Designing an antibody against an Allobacillus glutaredoxin family protein

How does an antibody grip a surface where charged side chains, exposed backbone and small oily patches lie side by side? Polar groups are comfortable in water, and burying them costs energy unless they find new partners. That is the problem posed by this site on a glutaredoxin family protein from Allobacillus.

The target sequence is: MEVNILEQYDIVVYTSDNCQRSKDLLQWLDHHQLDYKEKNITADRDYLVELQDIGQFGTPTTFVGSQAILGFQPLRLKQELNLF

The starting antibody Fv is: VH: EVQLVQSGAEVKKPGASVKVSCKASGYPFLYSYAHWVRQAPGQGLEWIGGIGILRRVKKYRRKFQGRVTMTADTSTSTVYMELSSLRSEDTAVYYCTRLRQKSDLDFLDYWGQGTLVTVSS VL: DVQVTQSPSSLSASVGDRVTITCRSSQSLLNSAGDNLLSWYLHKPGKAPQLLIYGASNLQSGVPDRFSGSGSGTDFTLTISSLQPEDFATYYCLQTYKEPLTFGQGTKVEIK

Modelled complex:
């Protein structure tokens, strides 16, 4: 049974293996010392189904609350996260 | 870069309350998690609870339920822990610490310097 | 509650010794993602605790590589390959798998 704190991520990212933009996104998040849940669609097909069910078909895709950010968009990430 | 700076030592009488502050800098405070851990004299480390800053979700160890309140002020990047109905066994050094949650890995990576709270008659 | 128990409670060692500390959990700390939610801390009197190892085996940035962690599930080990004068301290494991977060009772490493 996982701790409830683990299930309360403010940032969720869908990534895939062999995707440079997914790697760039994760490096960006780590650089800004942000916490996130990574859902790697190559590693777990259920994550791919989740992404498709919400109408997204590419990686990386970042969710900040209900807001989806397609691809690696650092300026939009800063805006949605109020980072300056 | 990352710093957690706590308020100074306190001396309290049984039945009083104490409020310890912890000012954070060097990281995105709003999207962070702050936890509190104490160490009584001659004893090990004891988790008290934590707060997620954005959603204000609070988790307290059962023995502190009803006596502890954790709050945050985003305008000053400060978290607070208030412990009420103090007893002599609450004498301890209280630490604030940051919980990291990196894709299902949780750990306490930065710690404040500690605040000694002494409860005596 | 998940209990974590360290062994030994204390030990005496000399500079240069290999030191091994174990942490045993009352239940598995391995989550569904395959990560062990166990971390190791060093604590000296008058100072803040210091993170050494997270996820059972990942060395925290800035921590010397003489520190290493191993194990999975319920049994975990912290190893100091060659003890240095600054390593005389009390060591704690922490499980973050289930609330309440619980520390081991501590292992005091003293100079022989």
């Amino acid at each position: 049974m996982e701790v409830n704190i683990l299930e309360q991520y403010d940032i969720v990212v869908y990534t895939s293996d062999n995707c440079q933009r997914s790697k760039d996104l994760l490096q960006w998040l780590d650089h800004h010392q942000l916490d996130y849940k990574e859902k790697n669609i190559t590693a777990d097909r259920d994550y791919l189904v989740e992404l498709q069910d919400i109408g997204q078909f590419g990686t990386p895709t970042t969710f900040v609350g209900s807001q989806a950010i397609l691809g690696f968009q650092p300026l939009r990430l800063k805006q949605e996260l109020n980072l300056f | 870069e990352v710093q957690l700076v706590q308020s100074g030592a306190e001396v309290k009488k049984p039945g009083a309350s104490v409020k310890v502050s912890c000012k954070a800098s060097g990281y995105p405070f709003l999207y962070s998690y702050a936890h509190w851990v104490r160490q009584a004299p001659g004893q090990g480390l004891e988790w008290i609870g934590g707060i997620g800053i954005l959603r204000r979700v609070k988790k307290y160890r059962r023995k502190f339920q009803g006596r502890v309140t954790m709050t945050a002020d985003t305008s000053t990047s400060t978290v607070y822990m208030e412990l009420s109905s103090l007893r002599s066994e609450d004498t301890a050094v209280y630490y604030c610490t940051r919980l990291r949650q990196k894709s299902d890995l949780d750990f306490l990576d930065y710690w404040g310097q500690g605040t000694l709270v002494t409860v005596s008659s | 509650d998940v209990q974590v128990t360290q062994s030994p409670s204390s030990l005496s060692a000399s500079v240069g010794d290999r030191v091994t500390i174990t942490c045993r959990s009352s239940q598995s700390l391995l989550n569904s993602a395959g990560d062990n939610l166990l971390s190791w801390y060093l604590h000296k009197p008058g100072k803040a605790p210091q993170l050494l190892i997270y996820g059972a085996s990942n060395l925290q940035s800035g921590v010397p590589d003489r520190f290493s962690g191993s194990g999975s599930g319920t049994d975990f080990t912290l190893t100091i390959s060659s003890l240095q004068p600054e390593d005389f301290a009390t060591y704690y494991c922490l499980q973050t798998y289930k609330e309440p977060l619980t520390f081991g009772q501590g292992t005091k490493v003293e100079i022989k």

All structures and outcomes here are computed predictions, with no measured affinities behind them. Binder residues carry the label VH or VL, and numbering runs sequentially along each chain, not by an antibody scheme. Each trial makes one change to the parent sequence, meaning the best design so far.

Is isoleucine in place of VH Gln101 an improvement over the starting design? Yes, a large predicted improvement, and it is carried forward. This CDR-H3 residue gives up its contact with target Leu6 but still rests against target Tyr9 and Asp35, and its backbone hydrogen bonds survive. Nearby, VH Arg100 gains a salt bridge to target Asp30, while VH Tyr33 moves its hydrogen bonding from target Gln8 to Asp10. The benefit may come from these neighbouring adjustments.

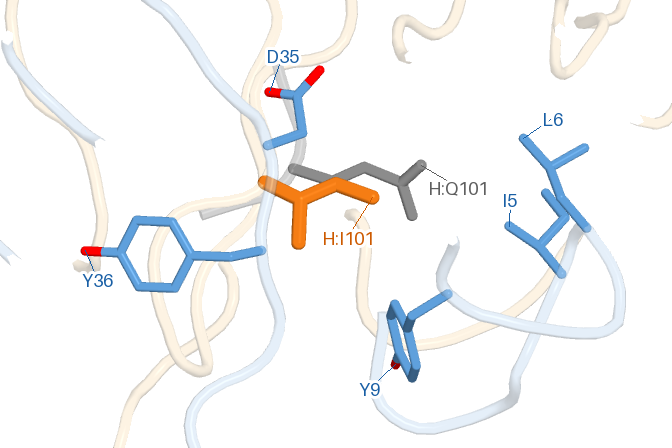
Isoleucine (orange) in place of VH Gln101 (gray), with target Ile5, Leu6, Tyr9, Asp35 and Tyr36 in blue. Each close-up shows one of several predicted models, with close polar atoms joined by dashes; the description keeps to bonds found in a majority of the models.

Would the antibody bind better or worse with asparagine in place of VH Ile51? Neither: predicted binding is similar, and the parent sequence stays. The CDR-H2 isoleucine only grazes target Leu6 and the asparagine makes no lasting contact, so little seems to be at stake.

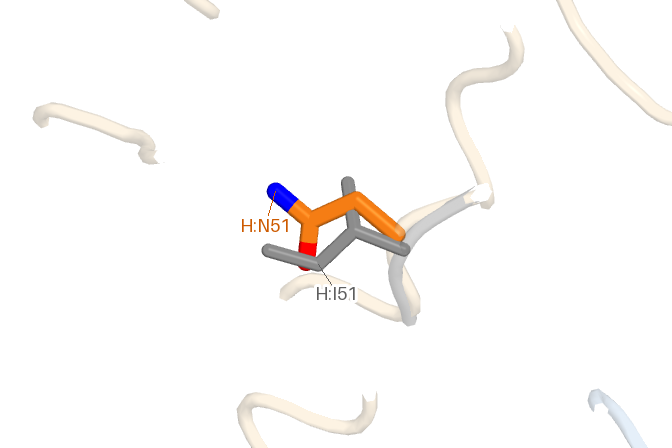
Asparagine in place of VH Ile51, with no target residue close enough to draw.

What is the verdict on leucine in place of VL Ser32? Unfavourable, with much weaker predicted binding. In CDR-L1, serine hydrogen-bonds to target Glu2 through both backbone and side chain. Leucine has no hydroxyl, loses both bonds and merely brushes target Asp44, which probably explains the cost.

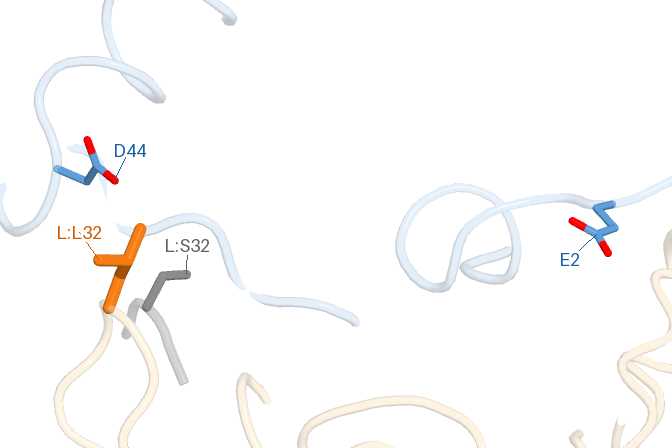
Leucine in place of VL Ser32, with target Glu2 and Asp44.

Can isoleucine in place of VH Arg100 be regarded as beneficial? No, it is predicted to be highly detrimental. This CDR-H3 arginine forms salt bridges with target Asp30 and Asp35 and hydrogen-bonds to the backbone of target Leu34. An isoleucine side chain can do none of this, and the variant cannot be placed reliably on the target.

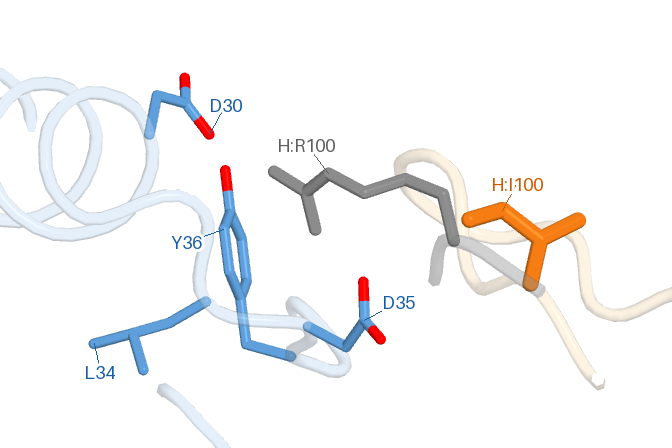
Isoleucine in place of VH Arg100, with target Asp30, Leu34, Asp35 and Tyr36.

Does valine in place of VH Lys102 improve on the parent sequence? No, it is a large step backward in predicted binding, and the bound arrangement becomes uncertain. The CDR-H3 lysine has only marginal contact with target Asp30 and Tyr36, too little to explain the result. Its charge or its influence on loop shape may matter.

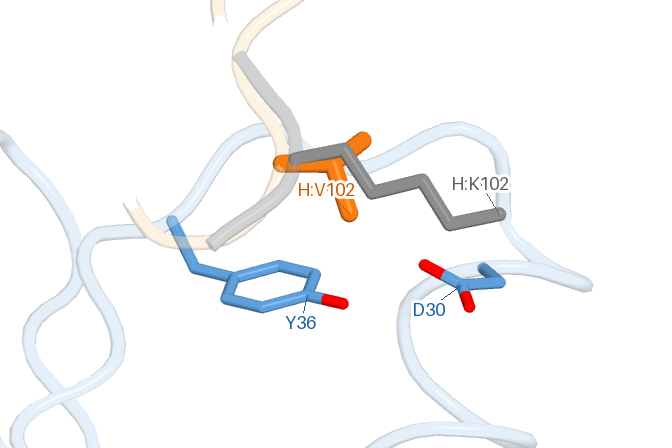
Valine in place of VH Lys102, with target Asp30 and Tyr36.

Would binding be better or worse with methionine in place of VH Val57? Neither, it is expected to be similar, so valine stays. This CDR-H2 valine lies against target Leu6, whereas the longer, more flexible methionine skims target Leu6, Glu7 and Gln8 to no evident advantage.

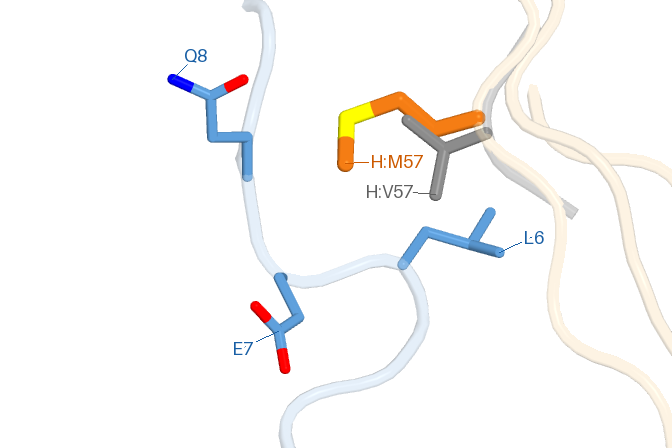
Methionine in place of VH Val57, with target Leu6, Glu7 and Gln8.

What is the verdict on serine in place of VH Asp104? Favourable: predicted binding improves, and serine joins the parent sequence. The CDR-H3 aspartate forms a salt bridge with target Lys37 in the starting design, but hardly reaches it once VH Ile101 is present. Serine makes a hydrogen bond to that lysine. Shedding a negative charge near an acidic surface may also help.

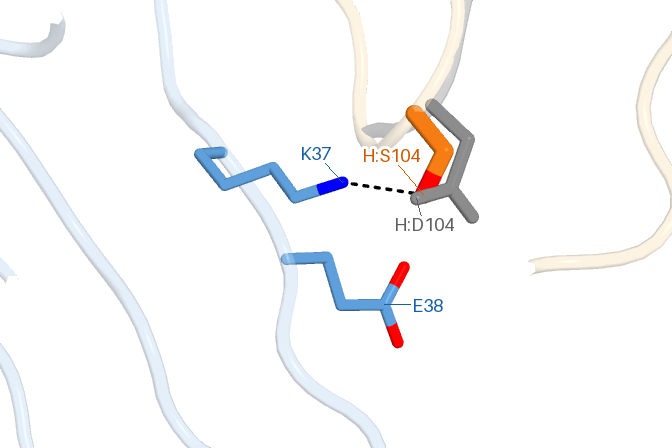
Serine in place of VH Asp104, with target Lys37 and Glu38.

Can lysine in place of VH Ser103 be counted as beneficial? No, it is computed to be very harmful. This CDR-H3 serine pairs its backbone with those of target Tyr36 and Glu38, as neighbouring strands do, and also nestles against Glu38 with a further hydrogen bond. Lysine keeps only the Tyr36 pairing, and VH Ser104 loses its bond to target Lys37. The long side chain probably fits poorly, however attractive its charge looks.

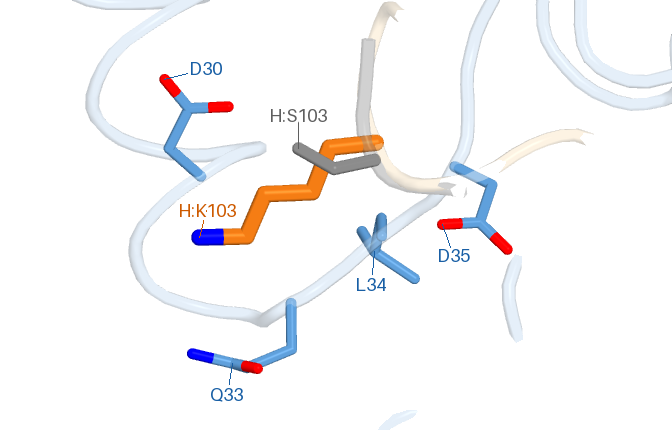
Lysine in place of VH Ser103, with the old binder laid onto the new pose beside target Asp30, Gln33, Leu34 and Asp35.

Is arginine in place of VH Tyr31 an improvement? No, predicted binding takes a step backward. The CDR-H1 tyrosine leans on target Leu81 and hydrogen-bonds to the backbone of target Glu80, both in a helix. Arginine instead forms a salt bridge with target Asp10, and the antibody sits differently. The new ion pair apparently does not repay what is lost.

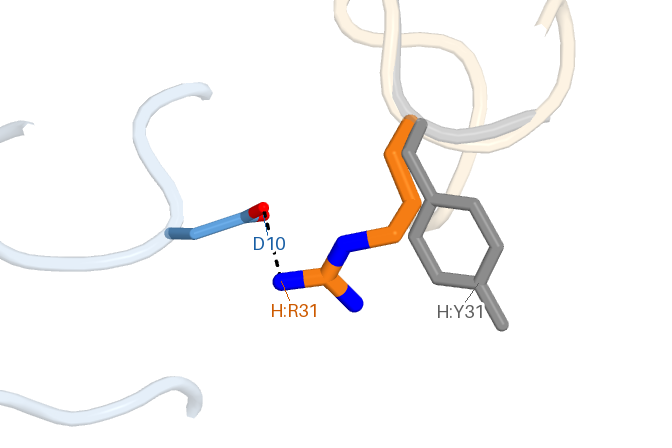
Arginine in place of VH Tyr31, with the old binder laid onto the new pose beside target Asp10.

Would the antibody bind better or worse with asparagine in place of VH Pro28? Far worse, according to the prediction. The proline ring in CDR-H1 fits against target His32, Gln33, Leu34 and Leu83. Asparagine holds no stable contact, and the antibody docks differently. Proline likely supplies both a compact nonpolar surface and a stiffer loop.

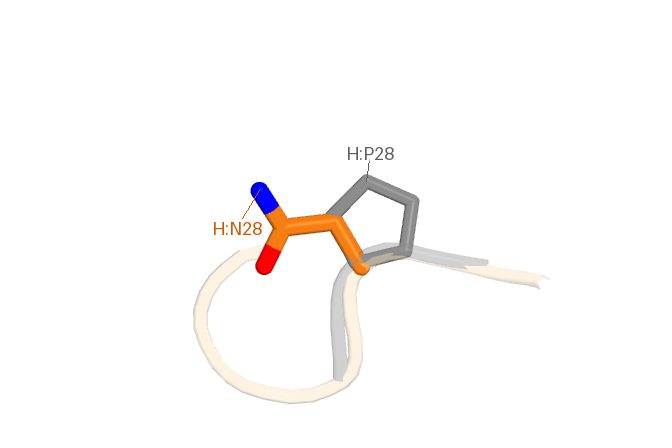
Asparagine in place of VH Pro28, with the old binder laid onto the new pose and no target residue close enough to draw.

How does valine in place of VH Arg55 fare? Unfavourably, with far weaker modelled binding. The CDR-H2 arginine makes a salt bridge with target Asp10, while the short, neutral valine scarcely reaches target Gln8 and Asp10. New packing by VH Tyr31 and VH Val57 seems a poor substitute for the charge pairing.

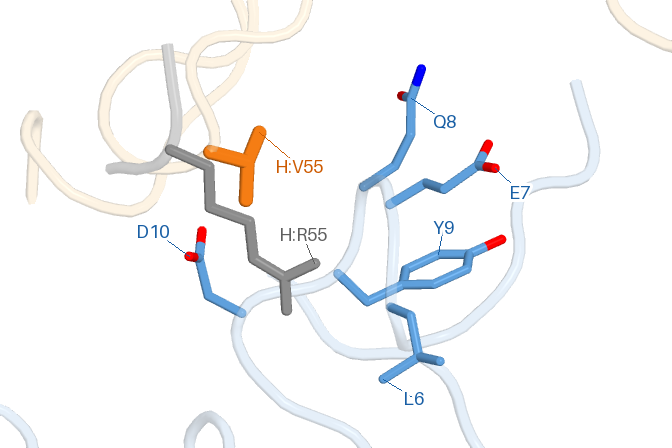
Valine in place of VH Arg55, with target Leu6 through Asp10.

Can leucine in place of VH Arg100 help engage the target? No, it is predicted to be severely detrimental. The salt bridges to target Asp30 and Asp35 vanish, leucine finds no steady partner, and the antibody takes up a different position. Together with the isoleucine result, this suggests that nonpolar bulk cannot replace arginine's charge and hydrogen bonding.

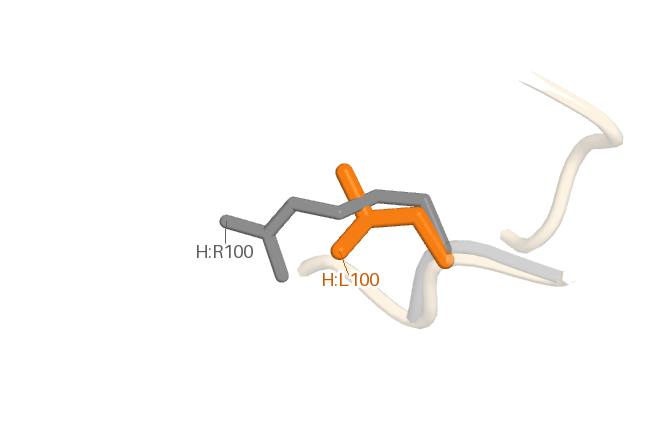
Leucine in place of VH Arg100, with the old binder laid onto the new pose and no target residue close enough to draw.

Is isoleucine in place of VH Tyr31 an advance on the parent sequence? No, it is a predicted setback. Isoleucine keeps the contact with target Leu81 and adds target Leu34, but lacks the hydrogen bond to the backbone of target Glu80. Since arginine also falls short, tyrosine's combination of ring and hydroxyl seems to be what suits this spot.

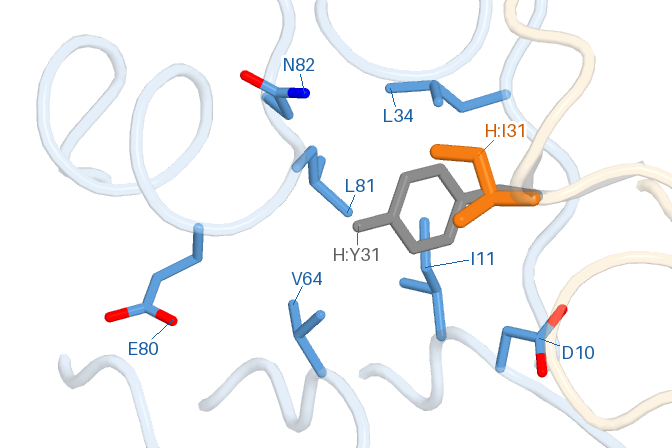
Isoleucine in place of VH Tyr31, with target residues including Asp10, Leu34, Glu80 and Leu81.

Would binding be better or worse with threonine in place of VH Ser103? Much worse, the prediction suggests. Backbone pairing with target Tyr36 and Glu38 survives, but the extra hydrogen bond to Glu38 goes, as does the bond from VH Ser104 to target Lys37. Gains elsewhere, including a salt bridge from VH Lys102 to target Asp30, do not compensate. Lysine at this position loses the same bonds, so even an added methyl group may be too much.

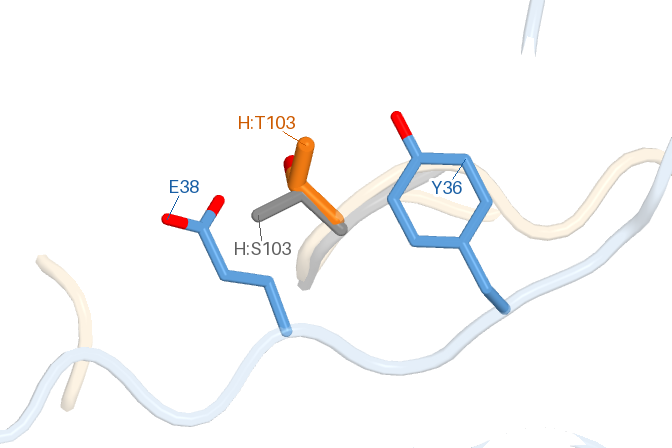
Threonine in place of VH Ser103, with target Tyr36 and Glu38.

What is the verdict on lysine in place of VH Ile101? Favourable: computed binding improves, and lysine is carried forward. It keeps isoleucine's contacts with target Tyr9, Asp35 and Tyr36 and adds hydrogen bonds to the backbone of target Ile5, Leu6 and Gln8. Backbone carbonyls are good partners for an ammonium group, which plausibly explains the gain. The antibody also shifts, bringing VH Tyr33 against target Ile5 and VH Val57 against target Val3.

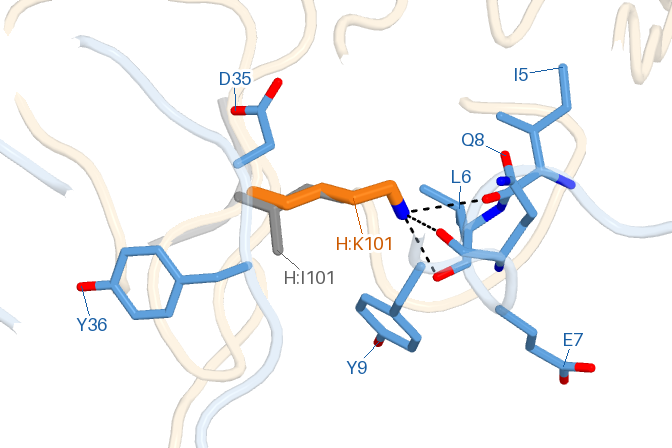
Lysine in place of VH Ile101, with target Ile5 through Tyr9, Asp35 and Tyr36.

Can tyrosine in place of VL Leu101 be regarded as beneficial? No, it is strongly detrimental to predicted binding. The CDR-L3 leucine makes a nonpolar contact with target Leu6 that tyrosine fails to hold. VH Lys59 also loses a salt bridge to target Glu2, and the packing just gained at target Ile5 and Val3 disappears. The larger ring may unsettle this whole stretch of the interface.

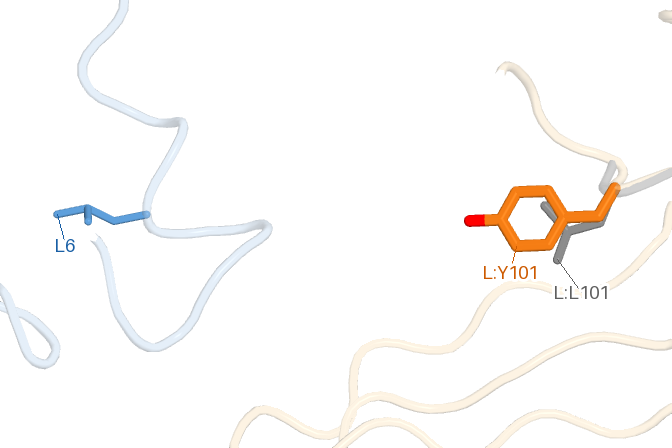
Tyrosine in place of VL Leu101, with target Leu6.

Is leucine in place of VH Lys101 an improvement? No, modelled binding weakens. Leucine lies against target Tyr9, Asp35 and Tyr36 and preserves the bonds made by its own backbone, but cannot bond to the backbone of target Ile5, Leu6 and Gln8. The salt bridge from VH Lys59 to target Glu2 also goes. Lysine thus outranks glutamine, isoleucine and leucine here, probably through its reach and charged tip.

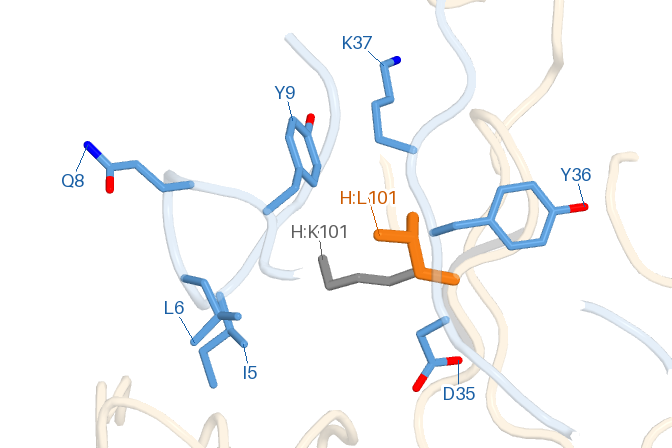
Leucine in place of VH Lys101, with target residues including Ile5, Leu6, Gln8, Tyr9, Asp35 and Tyr36.

Would the antibody bind better or worse with tryptophan in place of VL Tyr97? Neither: expected binding is about the same, and tyrosine stays. Both aromatic side chains make only glancing contact with target Leu6, consistent with a peripheral role for this CDR-L3 position.

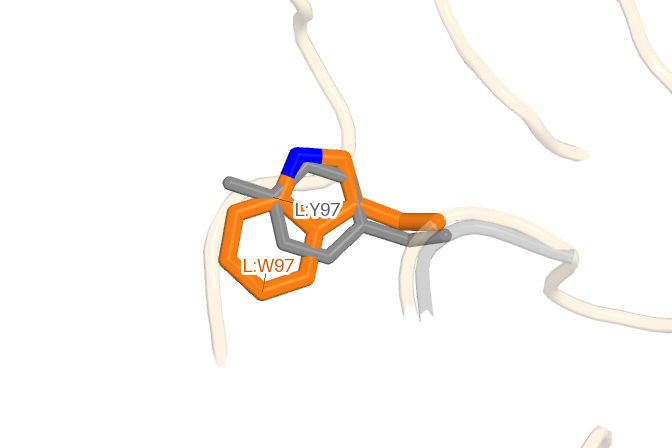
Tryptophan in place of VL Tyr97, with no target residue close enough to draw.

The best design overall has lysine in place of VH Gln101 and serine in place of VH Asp104, and it is predicted to bind far better than the start.

Its sequence is: VH: EVQLVQSGAEVKKPGASVKVSCKASGYPFLYSYAHWVRQAPGQGLEWIGGIGILRRVKKYRRKFQGRVTMTADTSTSTVYMELSSLRSEDTAVYYCTRLRKKSSLDFLDYWGQGTLVTVSS VL: DVQVTQSPSSLSASVGDRVTITCRSSQSLLNSAGDNLLSWYLHKPGKAPQLLIYGASNLQSGVPDRFSGSGSGTDFTLTISSLQPEDFATYYCLQTYKEPLTFGQGTKVEIK

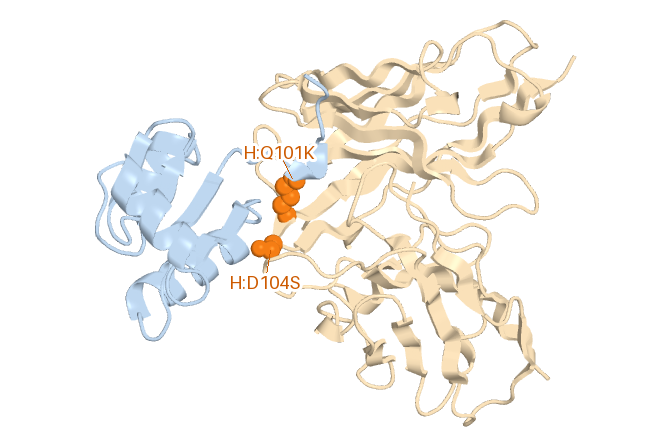
The whole final complex, with the target pale blue, the binder pale orange and the side chains that differ from the start as orange spheres.

What, then, does this target want from a binder? The predictions favour well-placed positive charge: VH Arg100 between target Asp30 and Asp35, VH Arg55 at target Asp10, VH Lys102 near target Asp30, and VH Lys101 reaching the backbone of target Ile5, Leu6 and Gln8. They favour a CDR-H3 that pairs with the target strand from Tyr36 to Glu38, with small hydroxyl side chains at VH Ser103 and VH Ser104. Around this polar centre, VH Pro28, VH Tyr31 and VL Leu101 cover target Leu83, Leu81 and Leu6 respectively.

The predictions argue against trading VH Arg55, Arg100 or Lys102, or VL Ser32, for aliphatic side chains, against enlarging VH Ser103 or VL Leu101, and against giving up the rings of VH Pro28 and Tyr31. They also warn against adding positive charge simply because the site is acidic: it helps at VH position 101, where existing contacts survive, and hurts at VH positions 31 and 103, where contacts are lost.